# Learning a Binding Site One Swap at a Time: A Nanobody Against a Virion Protein

The target is a virion protein, a component of a virus particle; the sequence may be one domain of it. The binder is a nanobody, a single antibody domain that makes contact mainly through three loops, CDR1, CDR2 and CDR3. Residues are numbered sequentially along each chain as shown, not by an antibody scheme.

Target sequence: MVELGYFSKTWVVDVTAASDVFANPGNGQTFMLRADRKIHIARSVDNNAEATTGDCLLLADEPASFAMEVGGSIAFILADGETDGKIFITQVN

Starting nanobody: QVQLQESGGGLVQPGGSLRLSCAASGSISSFSLMGWYRQPPGKQREWVATIRKSGRLVYADSVKGRFAISRDNAKNTVYLQMNDLKPEDTAVYYCNARLNGVQSWGQGTQVTVSS

This is the structural model for those sequences.
């Protein structure tokens, strides 16, 4: 059976100048991330990660796909000069 | 350069409880995360628990359900409530704070769980 739309959950989380994480909520393996601000991200094998302004930069509204291991997370932080915003993370499949 | 000072360690019997405190010399509200690590005798330092600026709490599997991290921003203090203590929880416990890759460590407080 082919799914024609997404029934996967989308999480909306705040992004600020203080780094935070989105933890794998279960057995999900592929996620799509979009932020409404310019942000830095870093993947981690656990939830104790910090993204820094030296990590990978993602532009506002530019989607990125990534895989997460069970127990993994993705860390994020605002790029310099940005105001607080939102990150939208969707489980794919 | 925030200075961190742990307190509340001591000797406790198995099954007992202990509350550790970590007082900071400045505001803790700016740190991305604060947390606790421990170093058991003869072993490397291991992560225990984290409280993030957002309020999100994360625990190592070995302490989940027994330990609780919390904070009081007005007192610039982070706490670790340790319940149902076991001999394997014996370690020097360290407080840690991070902001944009920069870490601050306390000097440690000894917790000993023994009959």
């Amino acid at each position: 059976m082919v799914e024609l739309g997404y029934f996967s959950k989308t999480w909306v989380v705040d992004v600020t100048a203080a780094s935070d994480v989105f933890a794998n909520p279960g057995n999900g393996q592929t996620f799509m991330l979009r932020a409404d601000r310019k942000i830095h991200i870093a993947r981690s094998v656990d939830n104790n990660a910090e993204a820094t302004t030296g990590d990978c930069l993602l532009l506002a509204d530019e989607p990125a796909s990534f895989a997460m291991e069970v127990g993994g997370s993705i860390a994020f932080i605002l790029a310099d000069g940005e105001t607080d915003g939102k990150i939208f993370i969707t489980q794919v499949n | 350069q925030v200075q961190l000072q742990e307190s509340g360690g001591g000797l406790v019997q198995p099954g007992g409880s202990l509350r550790l405190s970590c007082a900071a010399s400045g505001s803790i509200s700016s740190f991305s995360l604060m947390g606790w690590y421990r170093q058991p005798p003869g072993k490397q330092r291991e992560w225990v628990a984290t409280i993030r600026k957002s309020g999100r709490l994360v625990y190592a599997d070995s302490v989940k359900g027994r330990f609780a991290i919390s904070r009081d921003n007005a007192k610039n203090t982070v706490y670790l409530q340790m319940n149902d203590l076991k001999p394997e929880d014996t370690a020097v416990y360290y407080c840690n704070a991070r902001l944009n890759g920069v870490q601050s460590w306390g000097q440690g407080t000894q917790v000993t769980v023994s009959s």

Every structure and every outcome here is computed; nothing has been confirmed by measurement.

## The site

The target's surface here combines strand residues (V13, D20, V21, A23, S73) with loop residues (A18, S19, D46 to E50, T52). Two features stand out: acidic side chains at D20, D46 and E50, and small nonpolar patches around V21 and A18.

In the starting model, the binder's CDR2 covers D20 and V21. R52 and R56 both form salt bridges with D20, S54 hydrogen-bonds to it, and V58 packs against N47. In CDR1, S32 hydrogen-bonds to E50. In CDR3, the backbones of N100 and G101 hydrogen-bond to E50. The framework residues Y37 and W47 meet N48.

Each mutant below is compared with the parent, meaning the best design so far. Try to guess each answer before reading it.

## V to I at position 58, R to K at position 98, L to R at position 99

The parent is the starting design. Its V58, in CDR2, packs on target N47. In CDR3, R98 makes only slight contact with N48 and E50, and L99 grazes E50.

Is this triple mutant worse at binding than the running best?

Prediction: No, it's better, and it becomes the new parent. I58 still packs on N47. K98 now hydrogen-bonds to the backbone of N48 and packs on E50, while R99 still only grazes E50. Nearby, L33 gains packing on N48 and A49, though S32 loses its contacts with A18 and S19. A likely factor is positive charge settling beside acidic E50, but the three swaps came together, so none can claim the credit.

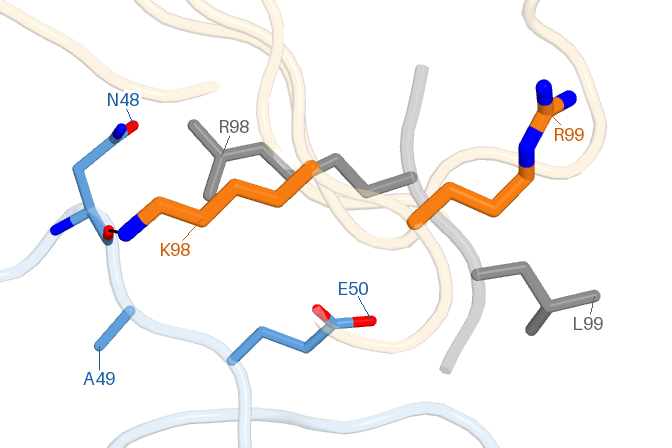
Close-up of R to K at position 98 and L to R at position 99, with the old side chains in gray, the new ones in orange and target residues N48, A49 and E50 in blue. The close-ups each come from a single predicted structure, whose polar contacts are dashed; the text goes by what most predictions agree on, which may be fewer bonds.

## L to Y at position 33, R to G at position 99, G to A at position 101

In the parent, L33 of CDR1 packs on target N48 and A49. R99 brushes E50, and the backbone of G101 hydrogen-bonds to E50.

I only have budget for variants that improve binding. Does this mutant qualify?

Prediction: It doesn't; binding goes down by a large margin, and the parent stays. The model finds no reliable placement for the mutant, so there are no new contacts to read. Tyrosine is bulkier than leucine and may not fit the space at position 33, but the other two swaps could matter as much.

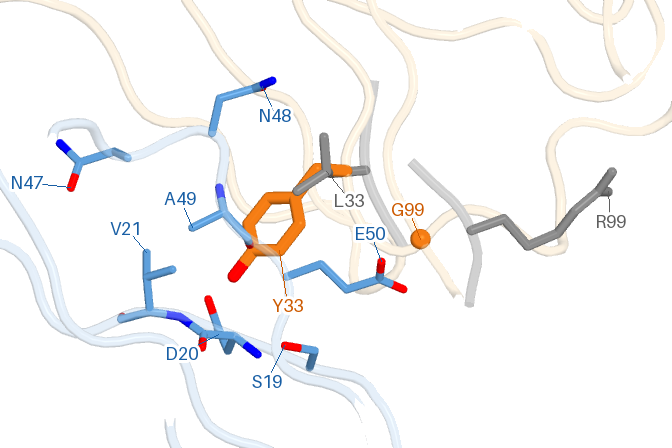
Close-up of L to Y at position 33 and R to G at position 99, laid onto the parent's pose, near target residues N48, A49 and E50.

## G to S at position 35, I to D at position 58, N to P at position 100

G35, in CDR1, has a marginal contact with target N48. I58 packs on N47, and the backbone of N100 hydrogen-bonds to E50.

Is binding to the target worse or better with these three swaps?

Prediction: Worse, by a large margin; the parent is unchanged. No trustworthy pose emerges. Aspartate puts a negative charge where a nonpolar side chain had packed, on a surface already rich in acid, which probably hurts. Proline also restricts the backbone at position 100, so the blame can't be assigned to one swap.

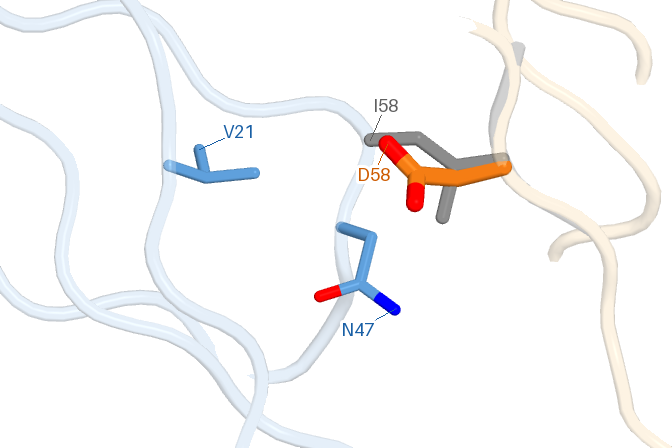
Close-up of I to D at position 58, laid onto the parent's pose, near target residues V21 and N47.

## S to E at position 32, R to G at position 56, N to G at position 100

S32 hydrogen-bonds to and packs on target E50. R56, in CDR2, forms a salt bridge with D20 and hydrogen-bonds to the backbone of V21. N100 contributes its backbone hydrogen bond to E50.

Is this mutant worse at binding than the running best?

Prediction: Yes, far worse, and the parent stays. The computed interface can't be placed with confidence. Charge offers a plausible reason: E32 would sit near E50, like against like, and G56 gives up the partner of D20. The trial doesn't separate these effects.

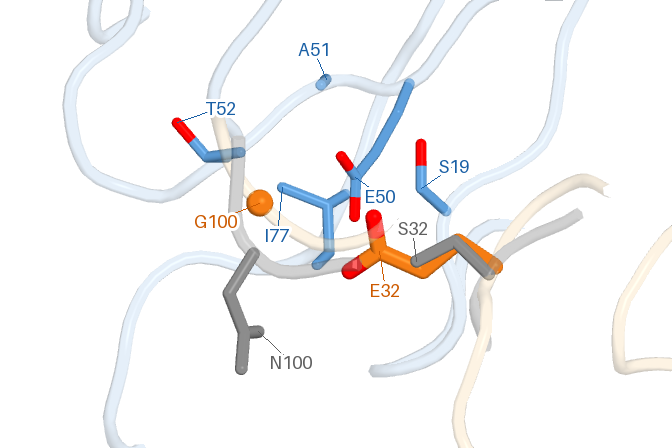
Close-up of S to E at position 32 and N to G at position 100, laid onto the parent's pose, near target residues S19, E50 and T52.

## S to H at position 32, M to T at position 34, R to N at position 52

S32 again touches E50, and M34 makes a faint contact with N48. R52 does more: a salt bridge with target D20, packing on that residue, and hydrogen bonds to the backbone of S19 and A49.

I only have budget for variants that improve binding. Does this one qualify?

Prediction: It doesn't; binding drops sharply, and the parent holds. The model commits to no clear arrangement. Asparagine is shorter than arginine and uncharged, so it can't replace the salt bridge, which may contribute. The swaps at 32 and 34 remain equally open suspects.

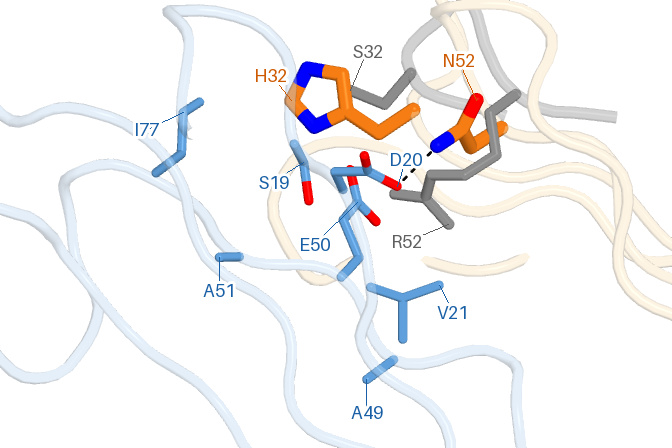
Close-up of R to N at position 52 and S to H at position 32, near target residues S19, D20, A49 and E50.

## R to Y at position 52

This swap stands alone. The parent's R52 has the contacts just described: the salt bridge and packing with target D20, plus hydrogen bonds to the backbone of S19 and A49.

Is binding to the target worse or better with Y at position 52?

Prediction: Better, so this mutant becomes the new parent. Y52 packs on both D20 and V21 and keeps a hydrogen bond to the backbone of A49. The salt bridge from position 52 is gone, but R56 still pairs with D20. The likely gain is a broad aromatic ring covering nonpolar V21, with the acid still answered by a neighbor.

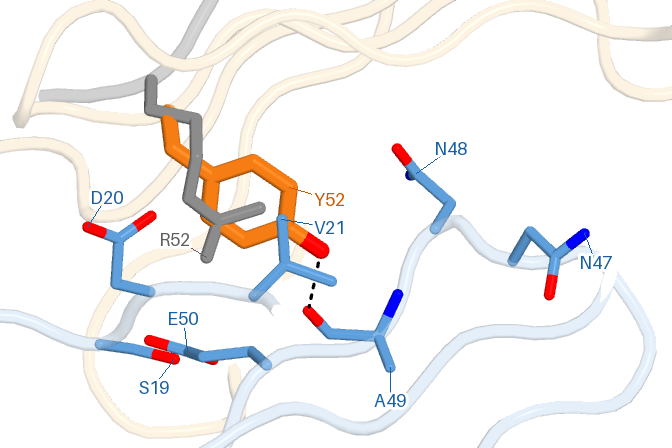
Close-up of R to Y at position 52, near target residues D20, V21 and A49.

## S to T at position 32, R to L at position 56, G to A at position 101

S32 hydrogen-bonds to and packs on target E50. R56 holds its salt bridge with D20, hydrogen-bonds to the backbone of V21 and now packs on V21 too. G101 offers its backbone to E50.

Is this mutant worse at binding than the running best?

Prediction: Yes, much worse; the parent carries on. No dependable pose survives. With Y52 uncharged, R56 is the only residue in a salt bridge with D20, and leucine can't take over that role. That is a reasonable suspicion rather than proof, since three residues changed.

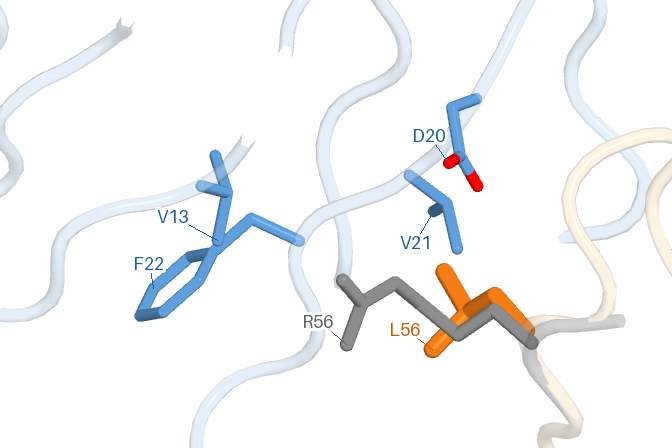
Close-up of R to L at position 56, laid onto the parent's pose, near target residues D20 and V21.

## L to N at position 33

Another single swap. L33 now packs on target N48 and E50.

I only have budget for variants that improve binding. Does N at position 33 qualify?

Prediction: It doesn't; binding goes down, plainly though not drastically, and the parent stays. N33 only skims N48, A49 and E50. Around it, Y37 loses packing on N48, W47 on D46 and I58 on N47, while T50 gains packing on N48. The probable reason is that polar asparagine gives less nonpolar packing than leucine.

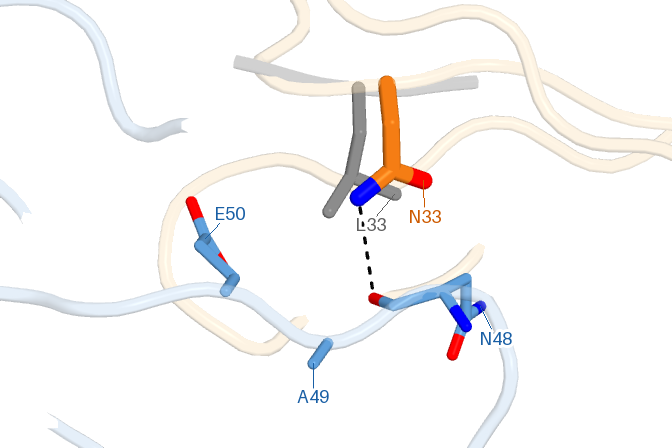
Close-up of L to N at position 33, near target residues N48, A49 and E50.

## L to V at position 33, T to W at position 50, Y to H at position 52

L33 packs on target N48 and E50, and T50 hydrogen-bonds to N48. Y52 packs on D20 and V21 and hydrogen-bonds to the backbone of A49.

Is binding to the target worse or better with these swaps?

Prediction: Worse, by a wide margin, with the parent retained. The modelled complex has no settled geometry. Tryptophan is far larger than threonine and may crowd N48, but valine and histidine each alter a packing residue as well, so the cause stays shared.

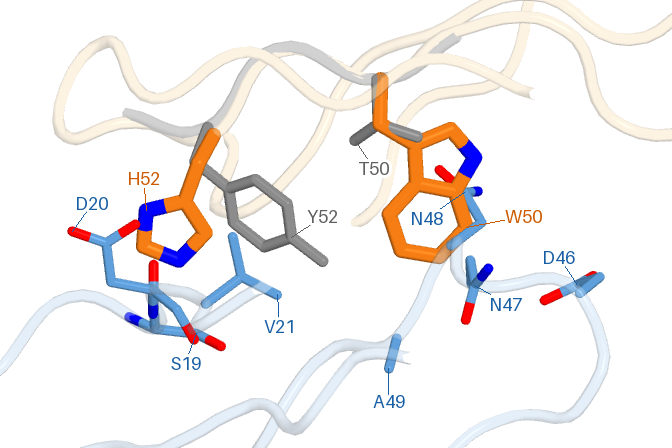
Close-up of Y to H at position 52 and T to W at position 50, laid onto the parent's pose, near target residues D20, V21, N48 and A49.

## S to D at position 32, G to P at position 35, S to T at position 54

S32 touches target E50 by hydrogen bond and packing. G35 has no steady target contact. S54, in CDR2, hydrogen-bonds to D20.

Is this mutant worse at binding than the running best?

Prediction: Yes, far worse; the parent is kept. Again the model can't dock it convincingly. D32 would bring a negative charge close to E50, which likely repels. Proline at 35 could disturb the loop itself, so the loss isn't pinned to either.

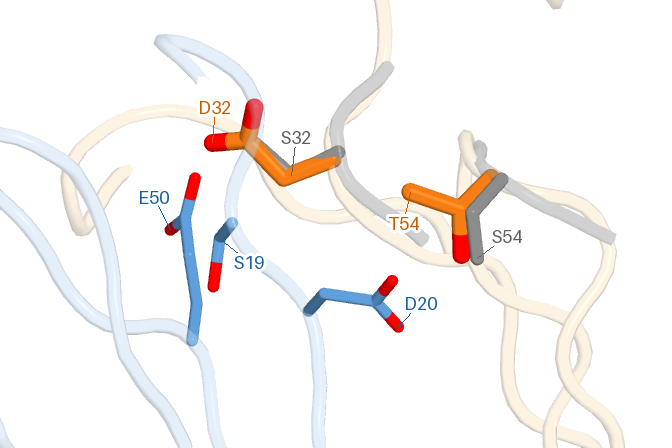
Close-up of S to D at position 32 and S to T at position 54, laid onto the parent's pose, near target residues S19, D20 and E50.

## Y to L at position 52, I to T at position 58, N to D at position 96

Y52 covers target D20 and V21 and hydrogen-bonds to the backbone of A49. I58 packs on V21 and N47. N96, in CDR3, hydrogen-bonds to N48.

I only have budget for variants that improve binding. Does this mutant qualify?

Prediction: It doesn't; binding falls heavily, and the parent remains. No contacts can be assigned with confidence. Leucine is nonpolar but lacks tyrosine's hydroxyl and ring, and threonine is more polar than isoleucine. Either change could weaken the cover over V21, and the added charge at 96 may matter too.

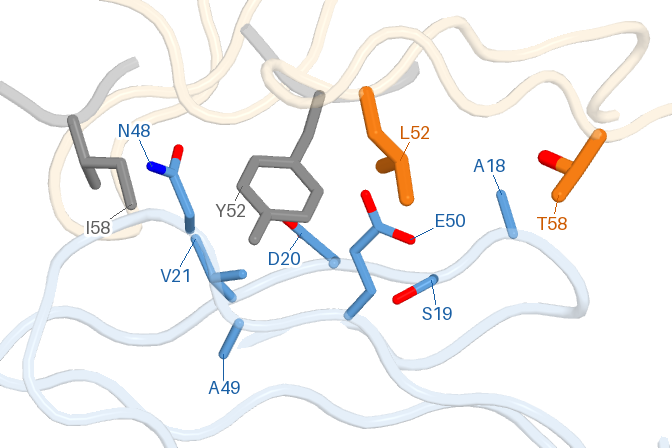
Close-up of Y to L at position 52 and I to T at position 58, near target residues D20, V21 and A49.

## T to S at position 50, K to A at position 53, S to T at position 54

All three sit in CDR2. T50 hydrogen-bonds to target N48, K53 packs on A18, and S54 hydrogen-bonds to D20.

Is binding to the target worse or better with these swaps?

Prediction: Neither; it's about the same, so the parent is not replaced. S50 keeps the hydrogen bond to N48. T54 keeps the one to D20 and adds packing there, as does R56. A53 loses steady contact. The swaps at 50 and 54 preserve the hydroxyl, which probably explains why those bonds persist.

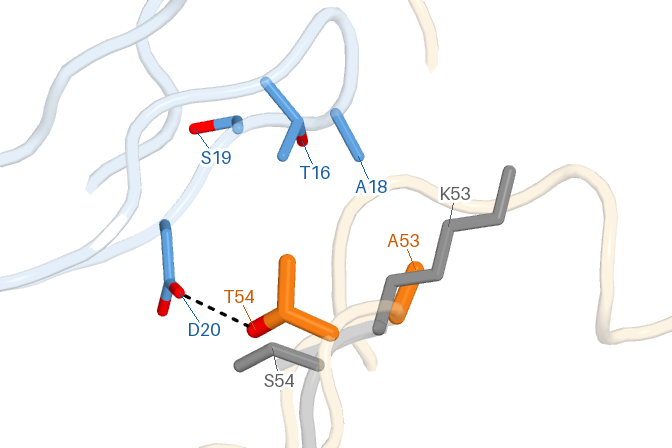
Close-up of S to T at position 54 and K to A at position 53, near target residues A18, S19 and D20.

## I to S at position 58

One swap only. I58 packs on target V21 and N47.

Is the S mutant worse at binding than the running best?

Prediction: Yes, far worse, and the parent stays. The model no longer holds a confident pose, and here a single residue accounts for it. Serine is small and polar, so it probably leaves the nonpolar contact with V21 unfilled.

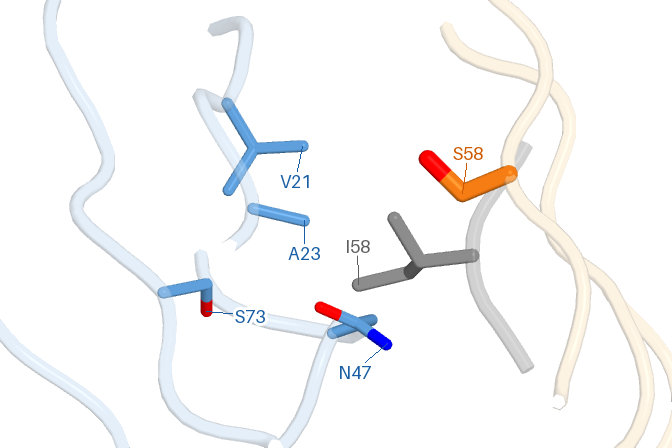
Close-up of I to S at position 58, near target residues V21, A23, N47 and S73.

## Y to K at position 52, R to W at position 56, G to D at position 101

Y52 packs on target D20 and V21. R56 has its salt bridge with D20 and its contacts with V21. The backbone of G101 hydrogen-bonds to E50.

I only have budget for variants that improve binding. Does this mutant qualify?

Prediction: It doesn't; binding goes down steeply, and the parent holds. The predicted interface is lost from view. K52 might still attract D20, but W56 carries no charge, and D101 adds a negative one near E50. That last clash is a fair guess at part of the loss.

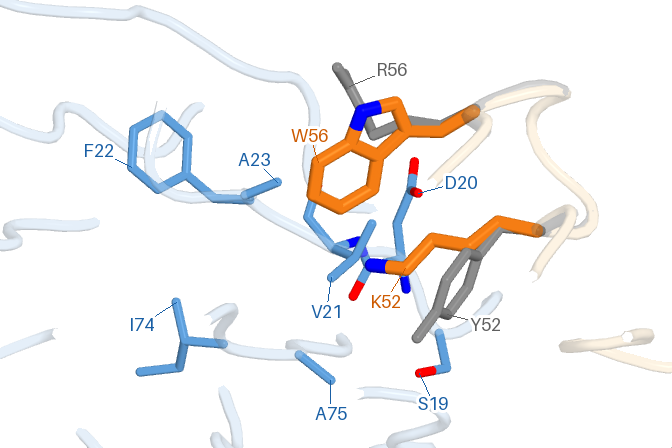
Close-up of Y to K at position 52 and R to W at position 56, laid onto the parent's pose, near target residues D20 and V21.

## G to S at position 35, Y to R at position 52, N to S at position 96

G35 has no steady contact. Y52 packs on target D20 and V21, and N96 hydrogen-bonds to N48. The middle swap restores the starting design's residue.

Is binding to the target worse or better with this mutant?

Prediction: Worse, by a large margin; the parent stays. Yet R52 regains the salt bridge with D20 and hydrogen bonds to the backbone of S19, N47 and A49. Elsewhere, S96 drops the bond to N48, L33 loses packing on E50, and Y37 loses its contacts with D46. These losses may contribute, but the contacts don't fully explain so large a fall.

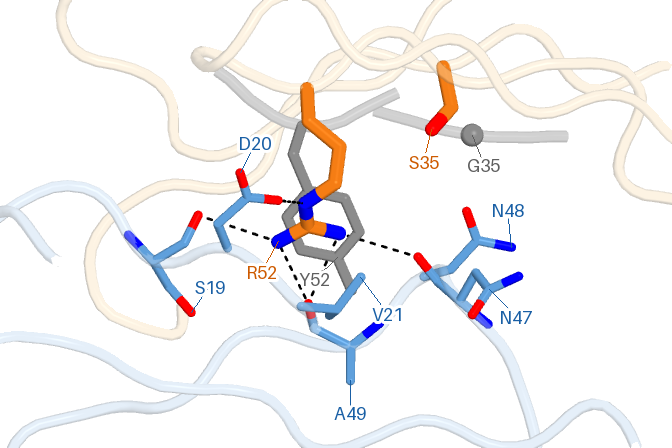
Close-up of Y to R at position 52 and G to S at position 35, near target residues D20, V21, N47, N48 and A49.

## L to M at position 33, K to R at position 53, G to L at position 101

L33 packs on target N48 and E50, K53 packs on A18, and G101 hydrogen-bonds to E50 through its backbone.

Is this mutant worse at binding than the running best?

Prediction: Yes, much worse, so the parent continues. No firm pose is found. The swaps at 33 and 53 are fairly conservative, whereas leucine at 101 adds a whole side chain where glycine had none. Crowding near E50 is therefore a plausible cause, though not an isolated one.

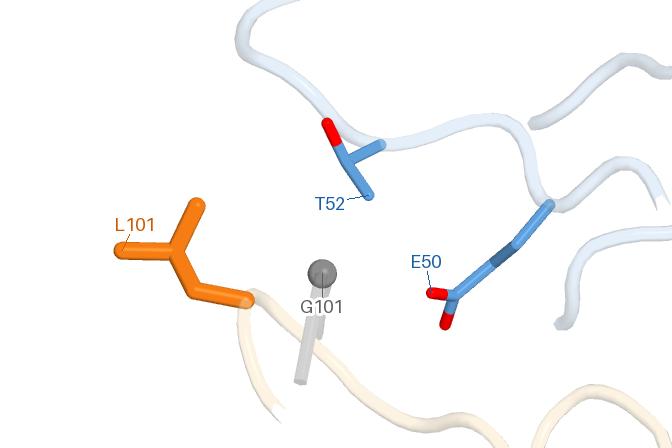
Close-up of G to L at position 101, laid onto the parent's pose, near target residues E50 and T52.

## L to R at position 33

A single swap again, at the CDR1 leucine that packs on target N48 and E50.

I only have budget for variants that improve binding. Does R at position 33 qualify?

Prediction: It doesn't; binding goes down dramatically, and the parent remains. The mutant has no well-defined placement. A positive charge near E50 might sound attractive, but arginine is long and polar, and it probably can't replace leucine's compact packing.

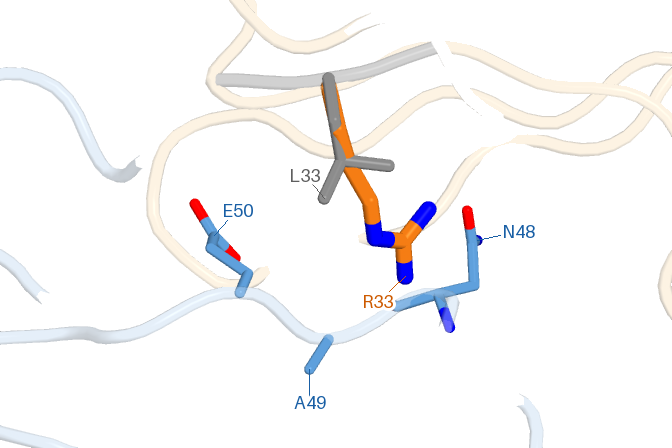
Close-up of L to R at position 33, laid onto the parent's pose, near target residues N48, A49 and E50.

## Y to R at position 52, I to K at position 58, K to I at position 98

Y52 packs on target D20 and V21, and I58 packs on V21 and N47. K98 hydrogen-bonds to the backbone of N48 and packs on E50.

Is binding to the target worse or better with these swaps?

Prediction: Worse, by a large margin, and the parent is unchanged. No reliable contacts can be read. Lysine at 58 puts charge where a nonpolar side chain packed, while isoleucine at 98 removes charge beside E50. Both probably work against the site, in proportions the trial can't tell.

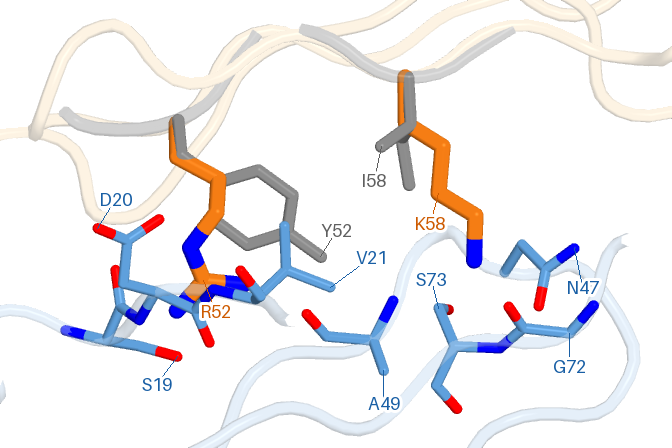
Close-up of Y to R at position 52 and I to K at position 58, laid onto the parent's pose, near target residues D20, V21 and N47.

## The final design

The best design overall is the parent set by R to Y at position 52. It also carries I58, K98 and R99, and it is predicted to bind far better than the start. Confidence in its modelled interface is moderate.

Final nanobody: QVQLQESGGGLVQPGGSLRLSCAASGSISSFSLMGWYRQPPGKQREWVATIYKSGRLIYADSVKGRFAISRDNAKNTVYLQMNDLKPEDTAVYYCNAKRNGVQSWGQGTQVTVSS

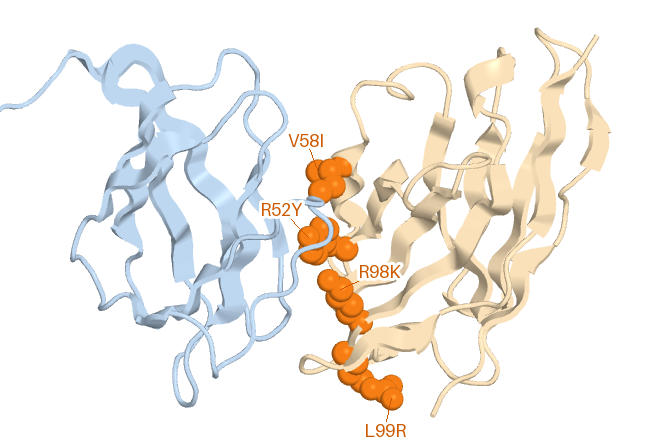
The whole final complex, with the target in pale blue, the binder in pale orange and the side chains that differ from the start as orange spheres.

## What this target wants from a binder

The predictions favor a nonpolar core with polar and charged contacts around it. The clearest evidence comes from single swaps. Position 33 wants leucine against N48 and E50: asparagine is predicted worse and arginine far worse. Position 58 wants a nonpolar side chain against V21 and N47: serine alone is predicted to cost a great deal, and aspartate, threonine and lysine all appear in failing groups. Position 52 favors tyrosine over arginine. Its other replacements also did poorly, but always in company.

Around that core, the target's acids call for complementary partners. Keeping arginine at 56 for D20 looks prudent, since every mutant that lost it was predicted far worse, though never through that swap alone. Lysine at 98 suits E50 and the N48 backbone in the model. At 32, small, neutral serine is the safe choice, and acidic side chains there are best avoided.

Positions 100 and 101 meet E50 through their backbones, so changes there deserve caution, especially proline at 100 or bulk at 101; neither was tested alone. N96, which bonds to N48, also merits keeping, with the same doubt. There is more freedom at 50, 53 and 54, where serine, alanine and threonine together leave predicted binding about level. That tolerance may not extend to something as large as tryptophan at 50.